# A minibinder against a Spo0A domain protein

The surface this binder covers is a largely helical, nonpolar patch, bordered by charged side chains and a loop. It belongs to a Lachnospiraceae protein containing the C-terminal domain of sporulation initiation factor Spo0A.

Target sequence: MHKYQSYERELKKILIHMGITPNYRGYDYIVLAIQLSFENPARLQYVTKELYPVIGKKYRTDWRAVEHSIRVTILRSWESDPTRFEKFLGMRNKEKPSAGKFLAALYAYLLIEFEEEAI

Starting minibinder, 67 residues: DEEEDEEISEEEEDFIFKILIRIAAMYHKSKNSPEVLSFLRQLFRALRSGDISKAVSIFKKVFAKQQ

Backbone model:
Amino acid sequence: MHKYQSYERELKKILIHMGITPNYRGYDYIVLAIQLSFENPARLQYVTKELYPVIGKKYRTDWRAVEHSIRVTILRSWESDPTRFEKFLGMRNKEKPSAGKFLAALYAYLLIEFEEEAI
Amino acid sequence: DEEEDEEISEEEEDFIFKILIRIAAMYHKSKNSPEVLSFLRQLFRALRSGDISKAVSIFKKVFAKQQ
Repeated sequence: MHKYQSYERELKKILIHMGITPNYRGYDYIVLAIQLSFENPARLQYVTKELYPVIGKKYRTDWRAVEHSIRVTILRSWESDPTRFEKFLGMRNKEKPSAGKFLAALYAYLLIEFEEEAI
Repeated sequence: DEEEDEEISEEEEDFIFKILIRIAAMYHKSKNSPEVLSFLRQLFRALRSGDISKAVSIFKKVFAKQQ
């Protein structure tokens, strides 16, 4: 009955496989962003208003710093091996995604691919 | 043996993800309706296969049923 807890473990596995590790601040922001999206997916429509500021408040920073940290983290992963974005997130465009698109794709993948293994 | 590897433009991909998020918000509002989840799965599969025309068709079905 704890589907977010199941997705959280899978989320962390995906991030590590993409070269996004817990020692980067962007990792923590991405994990929290996905949690907030499972709680209310509409936050993904309004990331600068409804998502990043909530994260910034928890980590005592502003929403622009949150977005920047996520973008830097995505860039590092992209530069290391861009094929992982297609393999894990189904992104078929060959250009580095924006922070908002990355989070949306990651959320959608987790929701849809791991929504139900109960049966 | 080769899957159709259809490249889509950045604008097309952005649009499809916007639609997907709107349907996910609808899923949340519907208290996790299995019918809405079925549309999400169909949309995501169409996106992953690069079948944009199918993705648009799914969107039309979902939002054409609004009251």

Two binder helices lie across target Ala104, Ala108, Leu111 and Ile112, reaching Pro41 on one side and the loop around Arg92 on another. All structures here are predicted, and every binding outcome is computed from them rather than measured.

## 1. Positions 7 and 48

The variant with arginine in place of Glu7 and tyrosine in place of Arg48, modelled with the target, seems a weaker binder than the starting design. Binder Glu7 only grazes target Lys94, whereas Arg48 contacts Gly90, makes a backbone hydrogen bond with Arg92 and pairs with Glu113. Losing that arginine is the likelier cost, but the variant cannot be placed reliably.

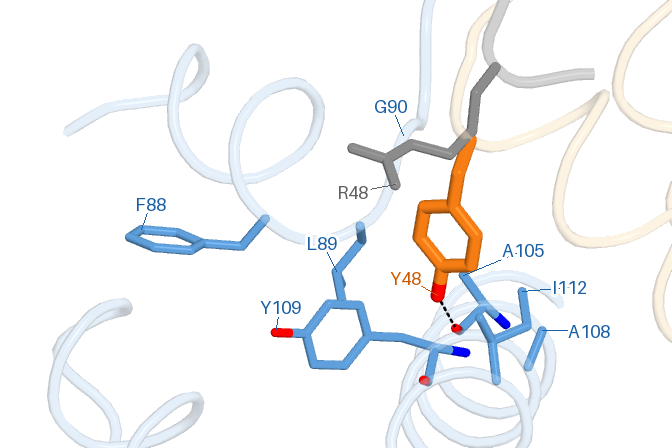
Tyrosine (orange) in place of Arg48 (gray), with target residues including Phe88, Leu89 and Gly90 in blue. Here and below, any dashes link polar atoms that lie close in one sampled model; a bond that most other predictions lack is treated as absent in the text.

## 2. Positions 17 and 40

With methionine in place of Phe17 and valine in place of Leu40, predicted affinity stands below that of the starting design. Binder Phe17 rests against target Lys101 and Ala105, and Leu40 against Ile112. Smaller side chains may cover these sites less well, though the new arrangement is uncertain.

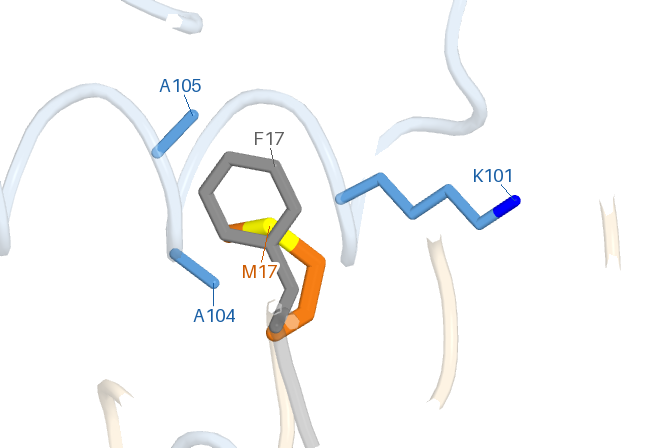
Methionine in place of Phe17, with target Lys101, Ala104 and Ala105.

## 3. Positions 13 and 24

The model suggests that aspartate in place of Glu13 and methionine in place of Ala24 leave affinity higher than before. Binder Met24 extends alanine's contact with target Tyr107 to Ala108 and Leu111. This nonpolar coverage plausibly outweighs the losses: Glu13's loop contacts, its salt bridge to target Lys101, and binder Arg48's hydrogen bond to Arg92. The variant becomes the current lead.

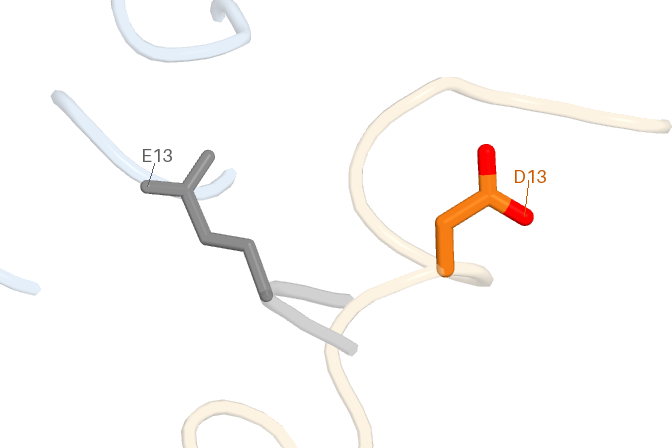
Aspartate in place of Glu13, with the old binder laid onto the new pose.

## 4. Positions 21 and 45

If we introduce phenylalanine in place of Ile21 and histidine in place of Arg45, the prediction is much looser binding. In the current lead, Ile21 fits against target Leu44, Gln45 and Ala104, while Arg45 pairs with target Glu113. No dependable pose emerges; an aromatic ring may be too bulky for the isoleucine's site.

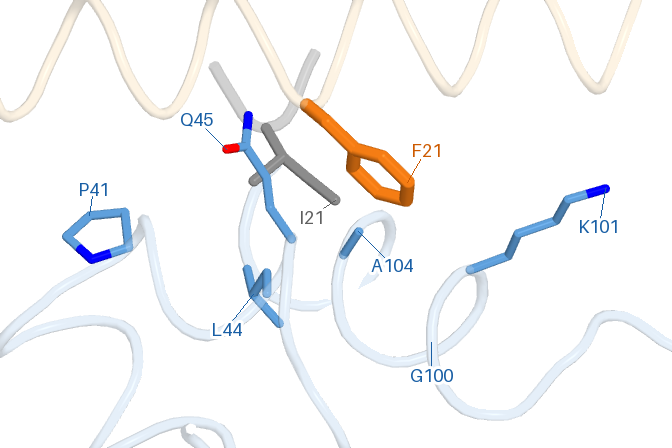
Phenylalanine in place of Ile21, with target Leu44, Gln45 and Ala104.

## 5. Position 20

As for alanine in place of Leu20, this binder is predicted to hold the target far more loosely. The leucine only brushes target Ala108, so its contacts do not explain why the variant finds no clear placement. It may support neighbouring interface residues or the binder's own fold.

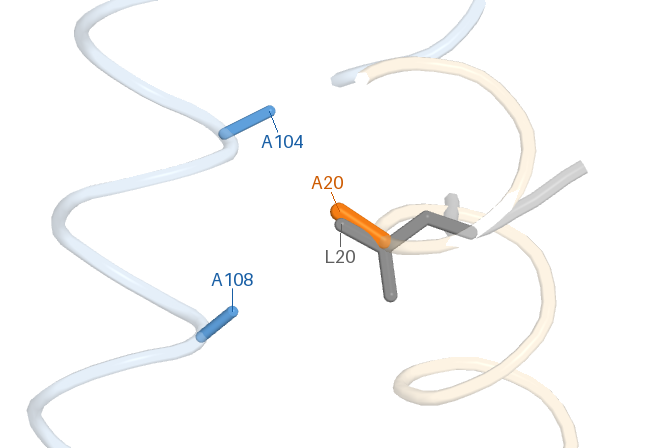
Alanine in place of Leu20, with target Ala104 and Ala108.

## 6. Positions 25 and 45

Consider valine in place of Ala25 and glutamate in place of Arg45: together they help predicted binding. Binder Val25 keeps target Ala42 and adds Pro41, while binder Phe17, Leu20 and Met24 gain contact with Met91, Ala108 and Ala104, respectively. Binder positions 45 and 48 lose their salt bridges to Glu113, apparently a fair price for broader packing. Both mutations carry forward.

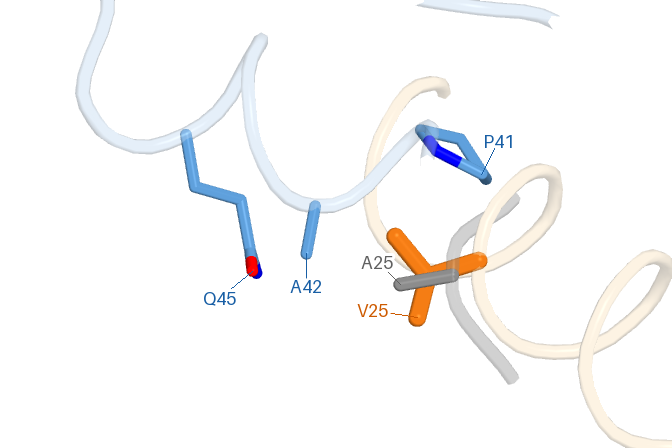
Valine in place of Ala25, with target Pro41, Ala42 and Gln45.

## 7. Position 14

Modelled in the complex, the variant with tryptophan in place of Asp14 appears a weaker binder. The aspartate forms a salt bridge with target Lys101, whereas tryptophan finds no lasting partner. The ring seems to offer nothing in exchange for the lost charge pair.

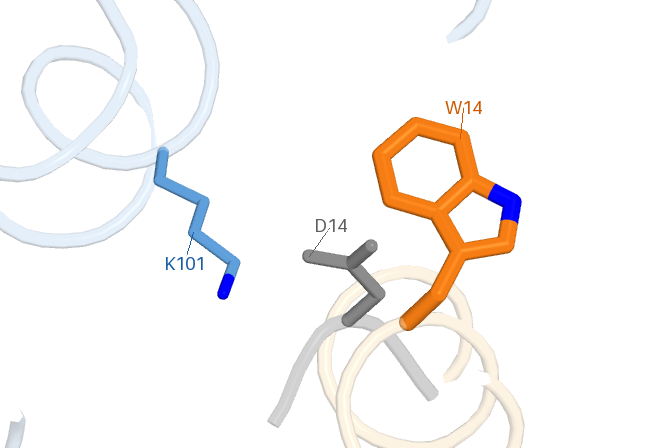
Tryptophan in place of Asp14, with target Lys101.

## 8. Positions 41 and 44

With asparagine in place of Arg41 and leucine in place of Phe44, computed affinity falls below that of the current lead. Binder Asn41 still touches target Ile112 but lacks the salt bridge to Glu116. Leu44 keeps target Ala108 and Ile112 but loses Leu89 and Tyr109. Either loss may matter, and binder Arg48's restored hydrogen bond to Arg92 does not compensate.

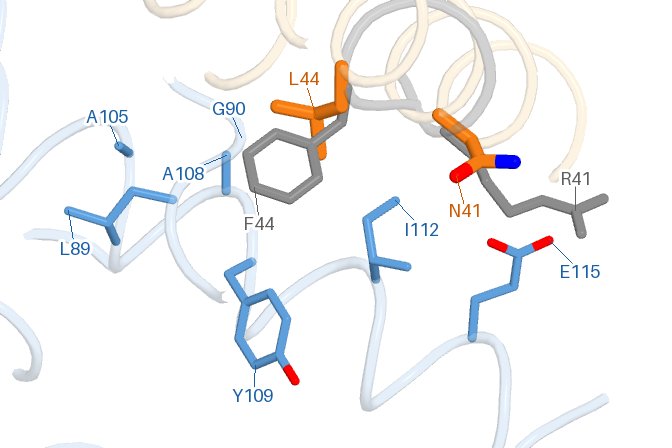
Leucine in place of Phe44 and asparagine in place of Arg41, with target Leu89, Tyr109 and Ile112.

## 9. Positions 21 and 22

The model suggests that leucine in place of Ile21 and lysine in place of Arg22 leave affinity lower. Binder Leu21 touches the same target residues as isoleucine, and Lys22, like arginine, merely skims Gln45. These contacts do not explain the decline. Altered branching may contribute, as may the loss of a salt bridge that Asp13 makes with target Lys101 in the current lead.

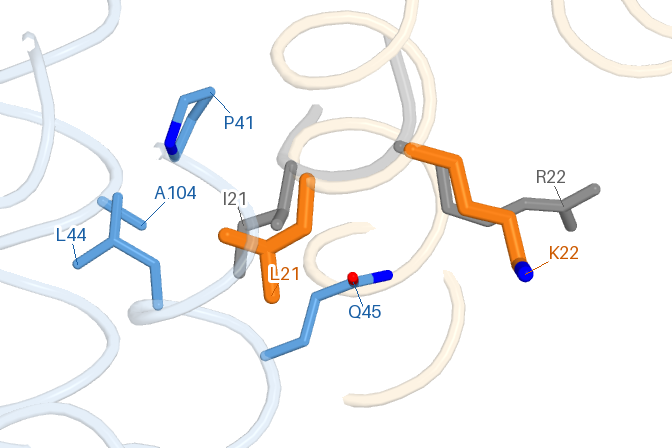
Leucine in place of Ile21 and lysine in place of Arg22, with target Leu44, Gln45 and Ala104.

## 10. Positions 20 and 24

If we put glutamate in place of Leu20 and serine in place of Met24, we can expect far looser binding. Together the original residues cover target Ala104, Tyr107, Ala108 and Leu111. The variant has no trustworthy pose, but a charge and a short polar group are probably poor partners for this nonpolar surface.

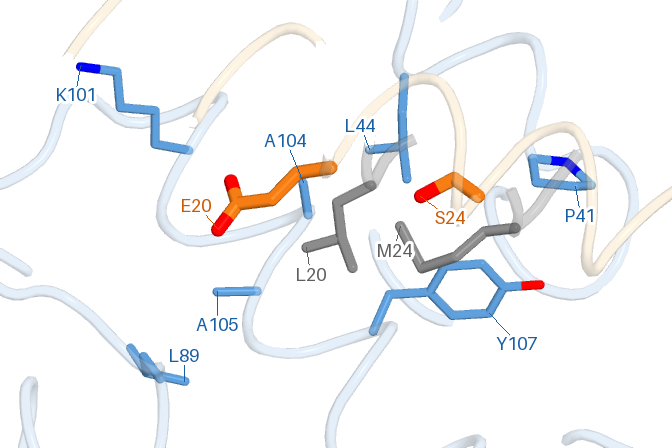
Serine in place of Met24 and glutamate in place of Leu20, laid onto the earlier pose, with target Ala104, Ala105 and Tyr107.

## 11. Positions 25 and 50

As for methionine in place of Val25 and tryptophan in place of Gly50, the modelled binder holds the target more loosely. Binder Met25 adds target Gln45 to valine's contacts, and Trp50 lies against Met91 and Arg92, where glycine hardly reaches. Added contact leaves the result unexplained, although the binder's loop may need glycine's flexibility.

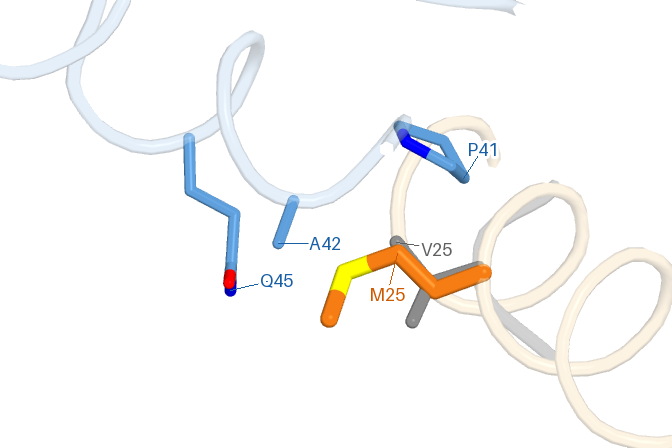
Methionine in place of Val25, with target Pro41, Ala42 and Gln45.

## 12. Positions 21 and 37

Take lysine in place of Ile21 and glutamine in place of Leu37: the pair greatly hurts predicted binding. Binder Ile21 sits against target Leu44 and Ala104, and Leu37 against Glu115. The variant's placement is unresolved, but burying lysine's charge would probably be costly, and glutamine may add to the damage.

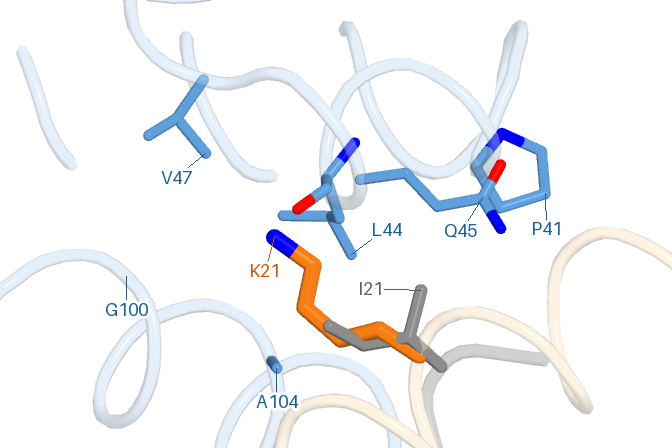
Lysine in place of Ile21, laid onto the earlier pose, with target Leu44, Gln45 and Ala104.

## 13. Position 10

The variant with lysine in place of Glu10, modelled with the target, seems a stronger binder. The glutamate lies near target Glu95, another negative charge. Lysine makes no steady contact, so relief of repulsion is the likely benefit, even as binder Arg48 loses touch with target Gly90. The mutation joins the current lead.

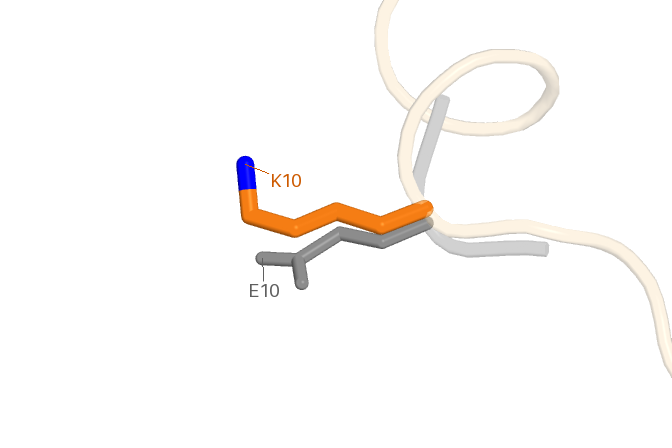
Lysine in place of Glu10, with no target residue near enough to draw.

## 14. Positions 22 and 25

With leucine in place of Arg22 and serine in place of Val25, predicted affinity stands far below that of the current lead. Binder Arg22 scarcely meets target Gln45, while Val25 covers Pro41 and Ala42. Serine may suit that nonpolar spot poorly, but the new pose is uncertain and neither mutation is tested alone.

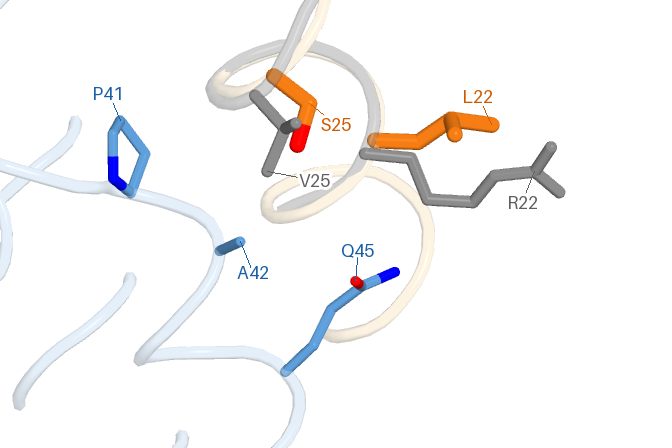
Serine in place of Val25 and leucine in place of Arg22, with target Pro41, Ala42 and Gln45.

## 15. Positions 14 and 47

The model suggests that tyrosine in place of Asp14 and isoleucine in place of Leu47 leave affinity about where it was. The salt bridge to target Lys101 disappears, and position 47's faint contacts narrow to Leu89. Binder Phe17 trades target Ala105 for Gly100, and Arg48 regains Gly90, perhaps offsetting the loss. Neither mutation is kept.

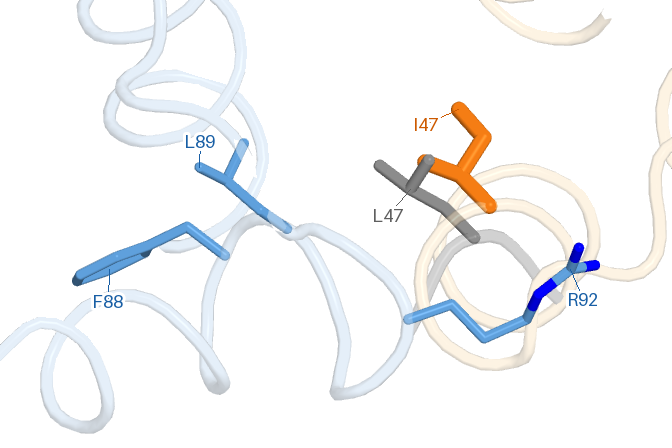
Isoleucine in place of Leu47, with target Phe88, Leu89 and Arg92.

## 16. Positions 43 and 65

Consider methionine in place of Leu43 and alanine in place of Lys65: they improve predicted binding. Neither position steadily touches the target, before or after, so the effect is presumably indirect. Binder Asp13 gains a salt bridge with target Arg92, and Arg48 settles against target Leu89. Both mutations are kept.

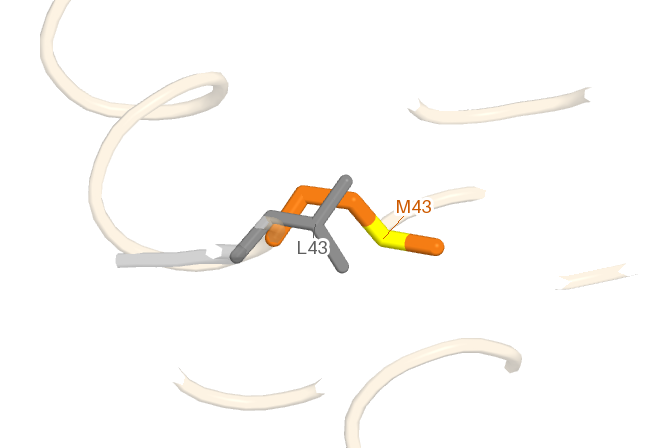
Methionine in place of Leu43, with no target residue near enough to draw.

## What the target wants from a binder

Variant 16 is the best design, predicted to bind far better than the start. It carries Lys10, Asp13, Met24, Val25, Met43, Glu45 and Ala65, and its interface is modelled with confidence.

Final sequence: DEEEDEEISKEEDDFIFKILIRIMVMYHKSKNSPEVLSFLRQMFEALRSGDISKAVSIFKKVFAAQQ

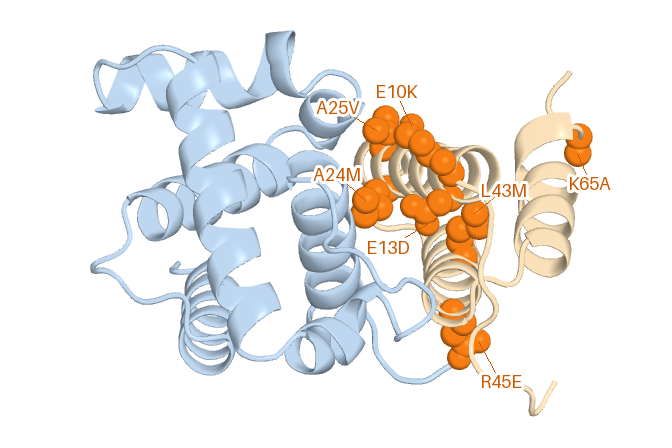
The final complex, target pale blue and binder pale orange, with side chains that differ from the start as orange spheres.

The predictions favor a closely fitted nonpolar centre, though paired mutations leave most individual contributions uncertain. On the binder's first helix, Phe17, Leu20 and the long Met24 cover the target helix from Lys101 to Leu111. The beta-branched Ile21 and Val25 suit the patch around target Pro41 and Leu44. On the second helix, Leu40 and aromatic Phe44 meet target Ile112, while Arg48 hydrogen-bonds to the backbone of target Glu86 and Lys87.

At the rim, the predictions favor acidic residues at binder positions 13 and 14, facing target Arg92 and Lys101, and lysine over glutamate at position 10. Salt bridges to target Glu113 appear expendable. The changes to avoid are shrinking Leu20, reshaping Ile21, putting polar or charged groups in the centre, and assuming that a bulkier side chain will fit better.